# Fitting a minibinder to FlgC

The target is the flagellar basal-body rod protein FlgC from Chlamydiia: MINDIFRSSRVAASGLKAGRTWMNTISNNLANMNSVDTGKKAKDGNYVPYAREVPVFAKVLSEEFRRSKVNGNVVNGVEVKRVAHLDDNVRKVYDPSHPAARRAGTQDAGYVYYPNVSVAQEMSDMRMAAAFYEANLSVIAISKQMTEQALSISRRA

The starting design is a 63-residue minibinder: MHIPTEEEIAAMTPQELIANLRAVIDELESTYIGGGMSPEKREYIRQLREALDDLQDELEASL

The predicted pose of the binder on its target:
């Protein structure tokens, strides 16, 4: 009973951090959807566009199980292990007069490489990430209010 | 589905939060079932529903 409330809060706390990171990656993708020049150059001298960020989720194991390595993986939350950068699936637009147009004699000469960021997809992901973040906030808020109610009843007894 | 802000969450009763949270979890699960969601995210959503069910049982027991 009380252990269930504490477990719920711990699980939700890990989800808050993961949800925030997830929302940050989406914000970065939207902010950079037209960033064709990251300030880096490829080996062939062409511009390197922004690489879409994607969070890689992983389980958070209990300290007891992690320490012992005896039992199977009991899932006790979630984290973003790393943020992956997807740099091999660009949107190609023919625009040879553009300053970032690919150089003559290289692959796709005359094309500008744009990040493969879909506004519709990122906005859909943002709604999901916000809902995810908020679900965790709600679990923590419920747990807090139930604890406060229990303390109020105890004081009146 | 209504996704309350942090400020709204702070003002809601446990009953209001549980009702809204269940709707949010239902939408998250339906979206993930229809799309290429990672197993880790799917498992975590299941854990959130389990946590919600535990909290609802606790609230009902306190009545």
């Amino acid at each position: 009973m009380i252990n269930d409330i504490f477990r719920s809060s711990r699980v939700a706390a890990s989800g808050l951090k993961a949800g925030r990171t997830w929302m940050n990656t989406i914000s970065n993708n939207l902010a950079n959807m037209n960033s064709v020049d990251t300030g880096k150059k490829a080996k062939d001298g062409n511009y390197v566009p922004y690489a879409r960020e994607v969070p890689v989720f992983a389980k958070v194991l209990s300290e007891e199980f992690r320490r012992s390595k005896v039992n199977g993986n009991v899932v006790n939350g979630v984290e973003v292990k790393r943020v992956a950068h997807l740099d091999d699936n660009v949107r190609k637009v023919y625009d040879p007069s553009h300053p970032a147009a690919r150089r003559a004699g290289t692959q796709d000469a005359g094309y500008v490489y744009y990040p493969n960021v879909s506004v519709a997809q990122e906005m859909s992901d943002m709604r999901m990430a916000a809902a995810f973040y908020e679900a965790n906030l709600s679990v923590i808020a419920i747990s807090k209010q139930m604890t406060e109610q229990a303390l109020s009843i105890s004081r009146r007894a | 589905m209504h996704i309350p802000t942090e400020e709204e969450i702070a003002a809601m009763t446990p009953q209001e939060l549980i009702a809204n949270l269940r709707a949010v979890i239902d939408e998250l699960e339906s979206t993930y079932i229809g799309g290429g969601m990672s197993p880790e995210k799917r498992e975590y959503i299941r854990q959130l529903r389990e946590a919600l069910d535990d909290l609802q049982d606790e609230l009902e027991a306190s009545l």

The site follows a FlgC helix from about Met126 to Gln149, where small alanines alternate with larger hydrophobic and polar side chains. The binder's second helix lies along this stretch, while its third also reaches a neighbouring patch around FlgC's Trp22, Phe57 and Val75.

All structures and binding outcomes here are predictions, with no experimental measurements behind them. Each candidate makes one substitution in the template, meaning the best design so far, and is compared with it.

## Around FlgC's Ile142 and Glu134

The first candidate, L17R in the binder's second helix, weakens the modelled interaction. Leu17 rests against FlgC's Ala141 and Ile142, whereas the arginine version cannot be placed reliably on the target. A charged group is probably hard to accommodate on this nonpolar surface.

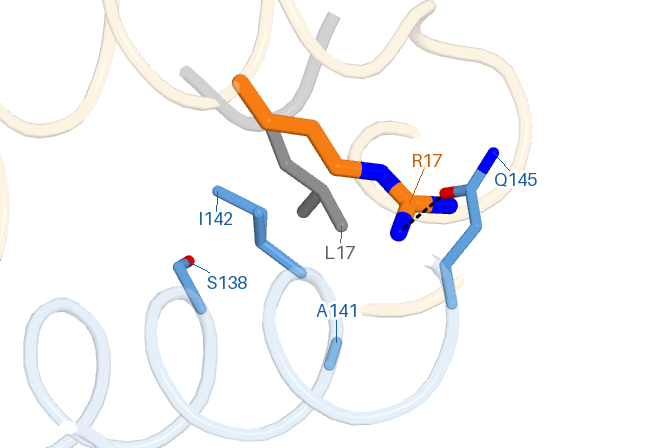
L17R beside FlgC's Ala141 and Ile142, with the old side chain in gray, the new one in orange and target residues in blue. In every panel, a dashed line is a polar contact in that particular model; the text counts only contacts that most of the models share.

With L55W, in the third helix, predicted binding stays about level. Leu55 touches FlgC's Val139, Ile142 and Met146; tryptophan keeps the valine and isoleucine but trades Met146 for Ser8. There seems to be room for a large ring, but the template keeps its leucine.

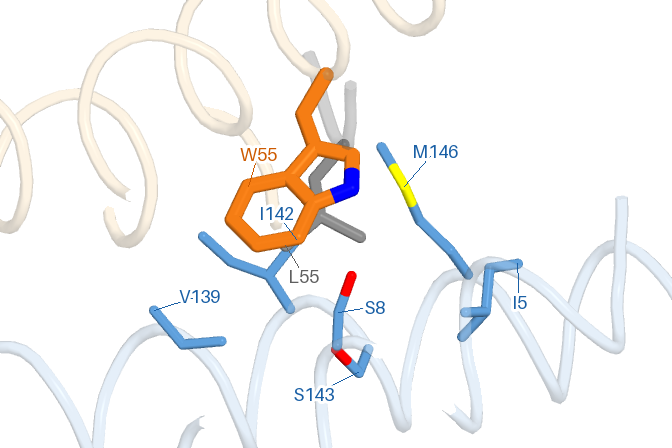
L55W among FlgC's Ser8, Val139, Ile142 and Met146.

Back on the second helix, I18M makes the modelled interaction weaker. Ile18 leans on FlgC's Ile142, and with methionine no dependable binding arrangement emerges. Both are hydrophobic, so the branched, less flexible shape of isoleucine may be what matters.

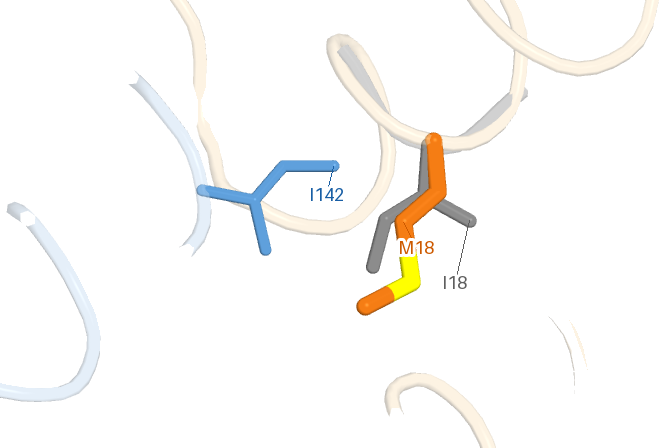
I18M next to FlgC's Ile142.

P4A, in the binder's opening loop, leaves the computed strength essentially unchanged. Proline sits against FlgC's Glu134, while alanine makes a backbone hydrogen bond to it. Elsewhere, binder Met1 reaches FlgC's Ala131 and binder Ile18 parts from Ile142. These shifts may cancel, and the substitution is not kept.

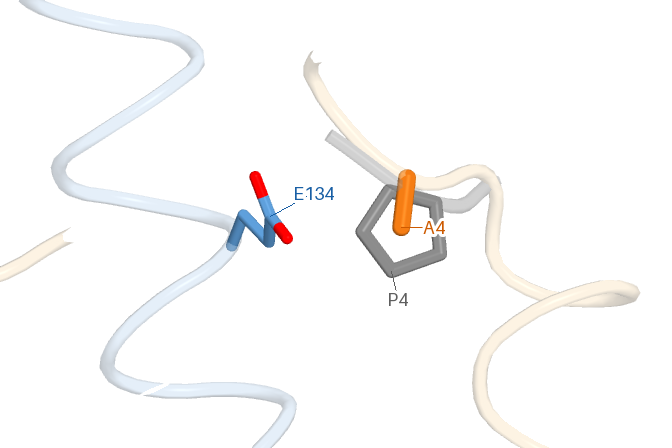
P4A beside FlgC's Glu134.

The next candidate carries L21M, and the modelled interaction gets weaker. Leu21, in the second helix, fits against FlgC's Ala135 and Ser138; the methionine version has no trustworthy placement. As at position 18, a branched side chain may suit the surface better than a flexible one.

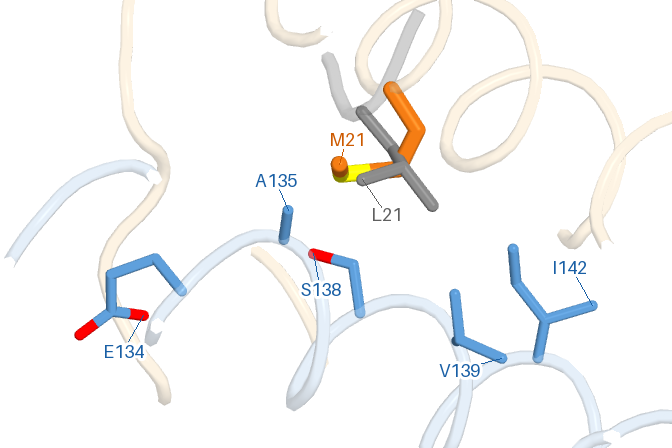
L21M facing FlgC's Ala135, Ser138, Val139 and Ile142.

T13S makes little difference to predicted binding. In the loop before the binder's second helix, threonine and serine alike only graze FlgC's Gln145, so the lost methyl group probably contributes little. The starting design remains the template.

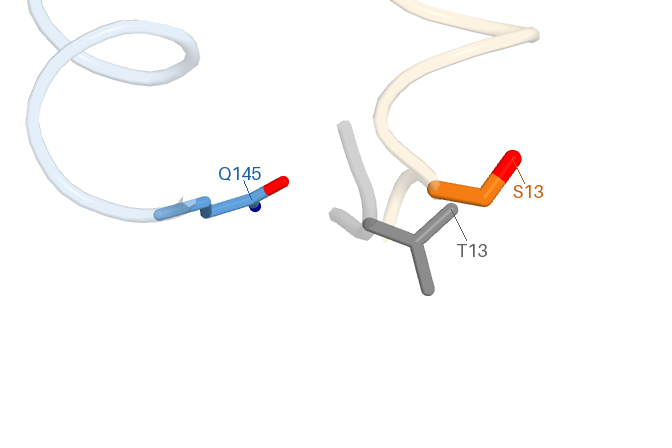
T13S near FlgC's Gln145.

## The third helix and the surfaces it faces

With E43Y, the modelled interaction holds about steady. Binder Glu43 has no lasting partner on the target, while tyrosine reaches FlgC's Lys59 and Val75, and binder Leu59 picks up Met146. Extra contact does not necessarily bring a benefit, and the tyrosine is not carried forward.

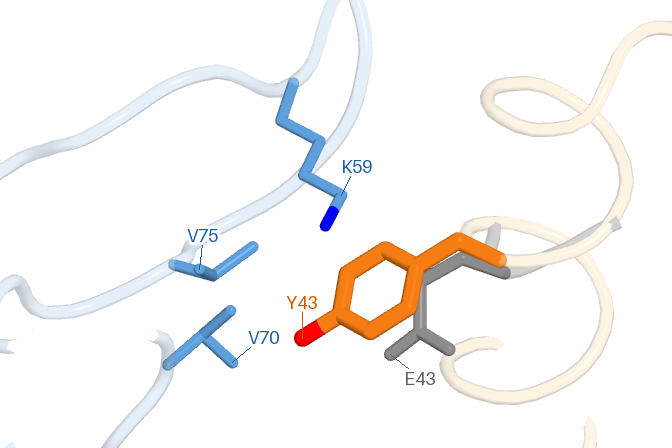
E43Y with FlgC's Lys59, Val70 and Val75.

L55T gives a weaker predicted interaction. Leucine's contacts with FlgC's Val139, Ile142 and Met146 give way to a complex too uncertain to interpret. Threonine is shorter and carries a hydroxyl, which probably makes it a poor cover for this greasy patch.

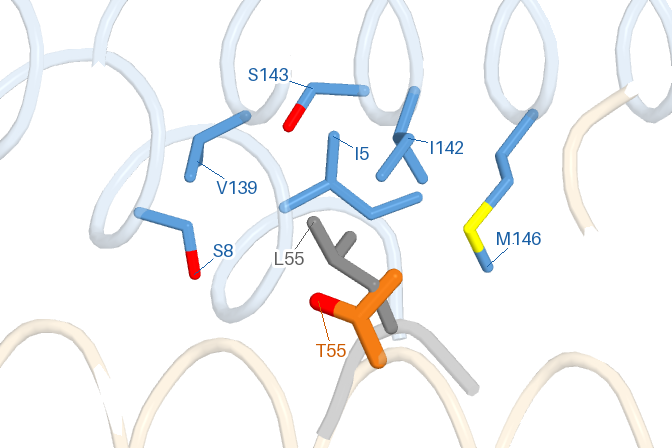
L55T opposite FlgC's Val139, Ile142 and Met146.

K41L strengthens the modelled interaction. Lys41 already lies against FlgC's Trp22 and Phe57; leucine keeps those partners and adds Phe132, while binder Met1 gains contact with the target's Ala131. The aromatic cluster plausibly prefers a fully nonpolar neighbour to one ending in a charge. This candidate becomes the template.

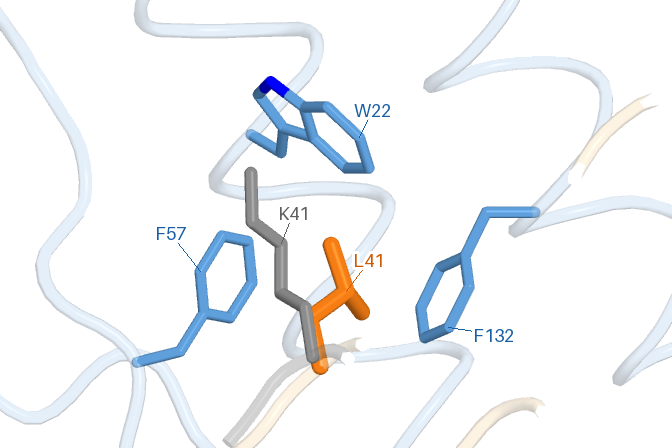
K41L among FlgC's Trp22, Phe57 and Phe132.

Next door, E40D leaves computed binding much as it was. Glu40 touches FlgC's Phe57 and Ala58, and the shorter aspartate retains only Ala58, while binder Leu59 gains the target's Met146. Reaching Phe57 from here seems dispensable, at least with the charge preserved. The template retains Glu40.

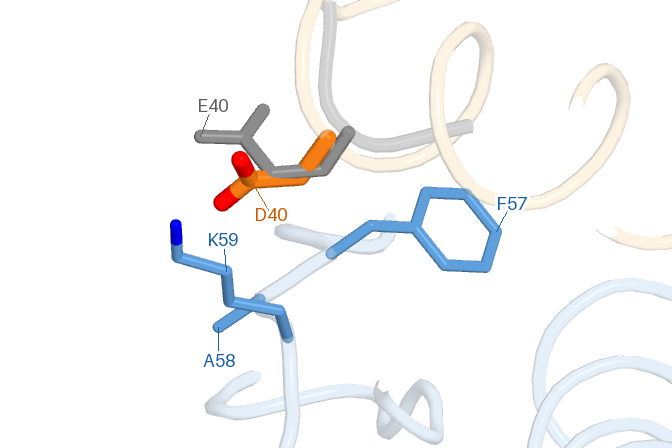
E40D alongside FlgC's Phe57, Ala58 and Lys59.

## Across the face of the second and third helices

After N20I, in the second helix, the modelled interaction is weaker. Neither asparagine nor isoleucine holds a steady contact with FlgC in this comparison, so the contacts do not explain the loss.

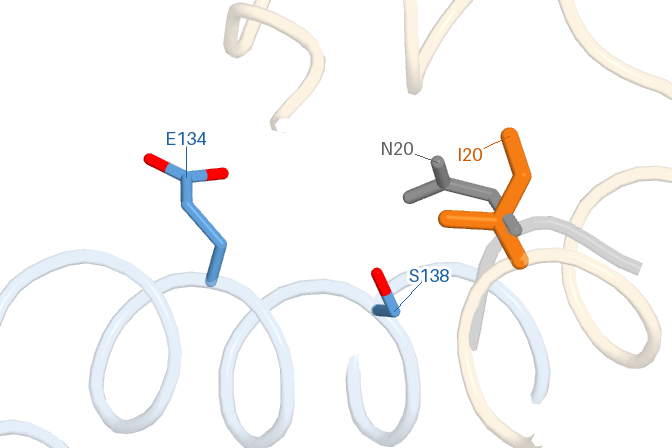
N20I near FlgC's Glu134 and Ser138.

With L55F, the modelled interaction gets stronger. In the current template, Leu55 touches only FlgC's Ile142, whereas phenylalanine spans Val139, Ile142 and Met146. Elsewhere, binder Glu6 gains a hydrogen bond to the target's Tyr133, and binder Leu21 and Val24 reach its Ile142 and Ala135, respectively. A phenyl ring may cover the patch better than leucine or threonine while fitting more neatly than tryptophan. The template now carries K41L/L55F.

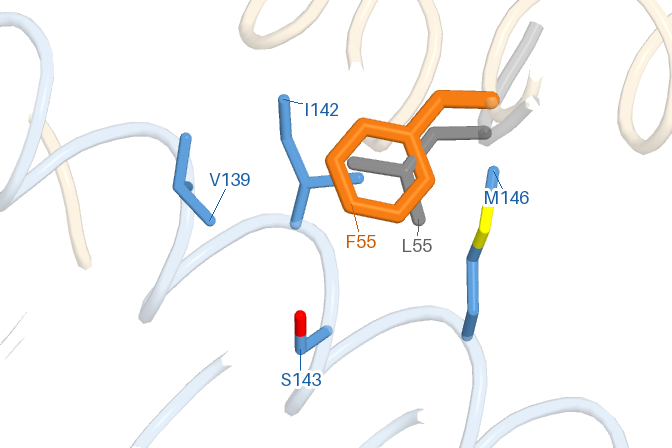
L55F against FlgC's Val139, Ile142 and Met146.

E40M weakens predicted binding. Methionine keeps glutamate's contact with FlgC's Ala58 but exchanges Phe57 for Lys59. Since aspartate also gives up Phe57 without a penalty, the likelier cause is the removal of a negative charge near that lysine, although no salt bridge is seen there.

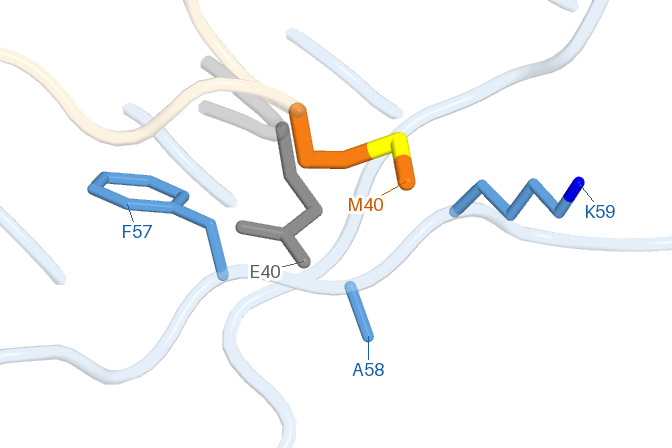
E40M alongside FlgC's Phe57, Ala58 and Lys59.

V24L, in the second helix, yields a stronger modelled interaction. Valine sits over FlgC's Ala131 and Ala135, and leucine holds on to these while extending to Glu134. The small alanines probably leave space that the longer side chain fills more completely. V24L joins the template.

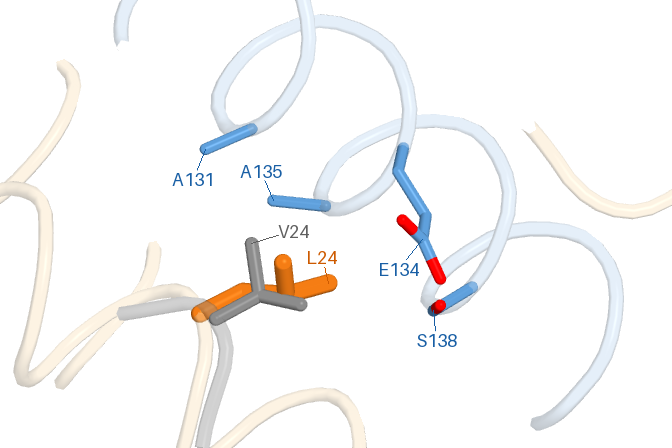
V24L over FlgC's Ala131, Glu134 and Ala135.

## Around FlgC's Met128 and Ala130

At the binder's very tip, M1F has no appreciable effect on computed strength. Methionine lies along FlgC's Met126, Arg127 and Ala130, while phenylalanine merely brushes Ala130. That suggests these terminal contacts contribute little. Methionine stays.

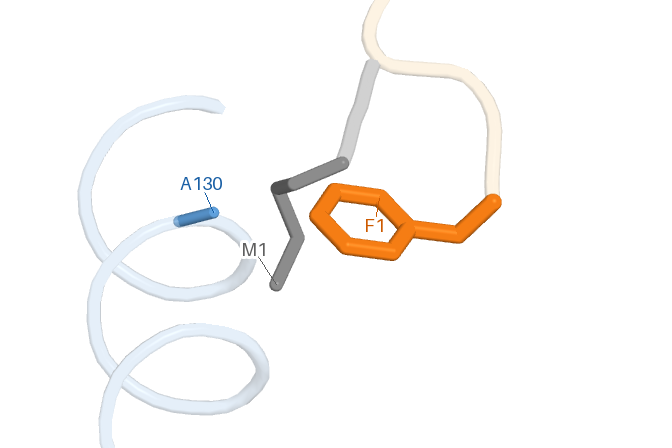
M1F near FlgC's Ala130, with the old binder superimposed on the new pose.

L28Y, in the second helix, makes the modelled interaction much weaker. Leu28 nestles among FlgC's Met128, Ala131 and Phe132; tyrosine keeps Met128 but leaves the others for Trp22. Farther along, binder Ile18 and Leu21 lose the target's Ile142, and binder Asn20 loses a hydrogen bond that it makes to Ser138 in this template. The larger, hydroxyl-tipped ring probably fits badly enough to disturb the seating of the helix.

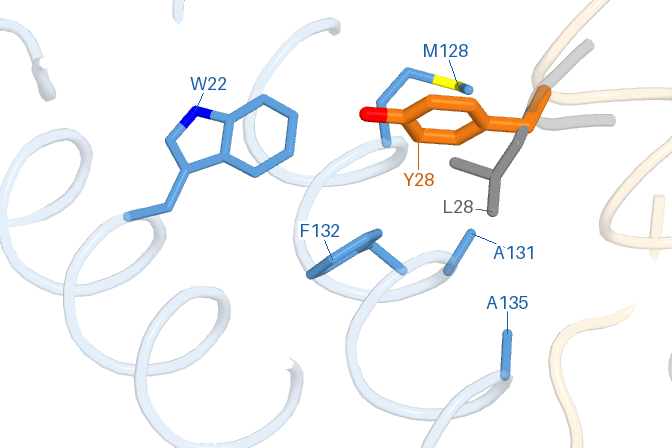
L28Y among FlgC's Trp22, Met128, Ala131 and Phe132.

## Along the third helix

With E50L, predicted binding is about the same. Neither side chain engages FlgC consistently, so the added hydrophobic surface appears to have nothing to work with. The template is unchanged.

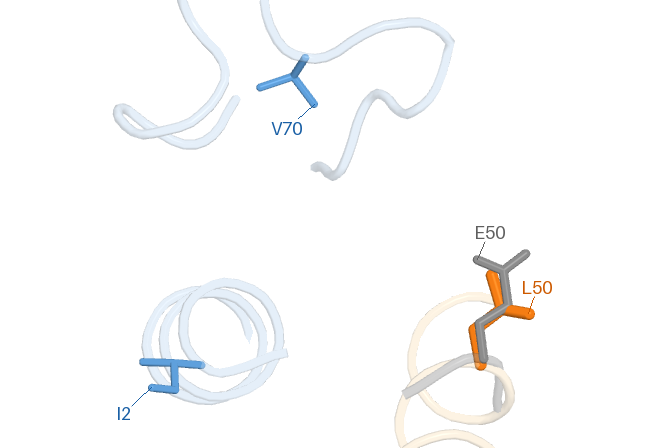
E50L with FlgC's Ile2 and Val70.

F55A sharply weakens the modelled interaction. Phenylalanine's contacts with FlgC's Val139, Ile142 and Met146 disappear, and alanine touches the target's Phe6 instead. Binder Ile18 and Glu58 also lose hold of FlgC's Ile142 and Met146, respectively. Together with the threonine result, this suggests that the patch needs a substantial nonpolar side chain.

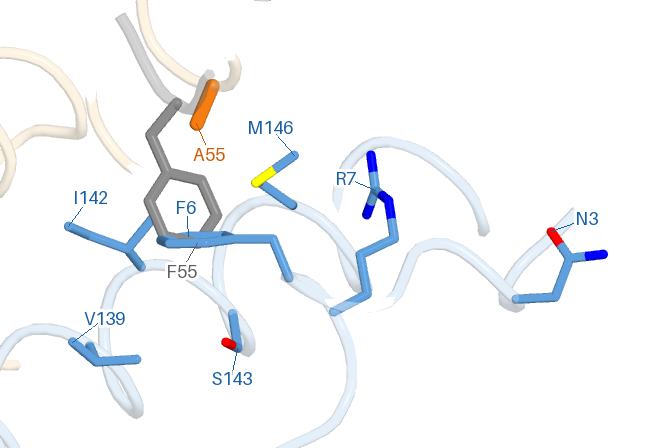
F55A with FlgC's Phe6, Val139, Ile142 and Met146.

## The whole interface

The best design carries V24L/K41L/L55F. Its complex is predicted with confidence, and its modelled interaction is far stronger than that of the starting design.

Its sequence is: MHIPTEEEIAAMTPQELIANLRALIDELESTYIGGGMSPELREYIRQLREALDDFQDELEASL

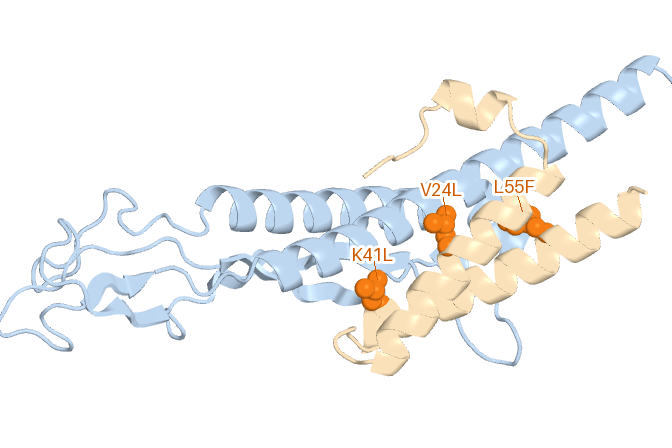
The whole final complex, with FlgC in pale blue, the binder in pale orange and the side chains changed by V24L/K41L/L55F as orange spheres.

The predictions favor a binder whose hydrophobic side chains are sized to each part of FlgC. That means leucine at binder position 24 over the target's Ala131 and Ala135, leucine at 41 against its Trp22, Phe57 and Phe132, and phenylalanine at 55 across its Val139, Ile142 and Met146. They also favor keeping the binder's Leu17, Ile18, Leu21 and Leu28 as a branched, nonpolar ridge along the target helix.

Around that core, the models prefer an acidic residue at binder position 40 and asparagine at 20, which in the final complex hydrogen bonds to FlgC's Glu134 and Ser138. Binder Glu27 forms a salt bridge with the target's Arg127, and binder Tyr44 hydrogen bonds to its Asn136 and the backbone of Val11, though no candidate tests either position.

The binder substitutions to avoid, by these predictions, are arginine at 17, methionine at 18, 21 or 40, isoleucine at 20, and a small side chain at 55 or tyrosine at 28. The changes tried at positions 1, 4, 13, 43 and 50 make little difference; the predicted gains come from refining the fit of side chains already facing FlgC's nonpolar surface.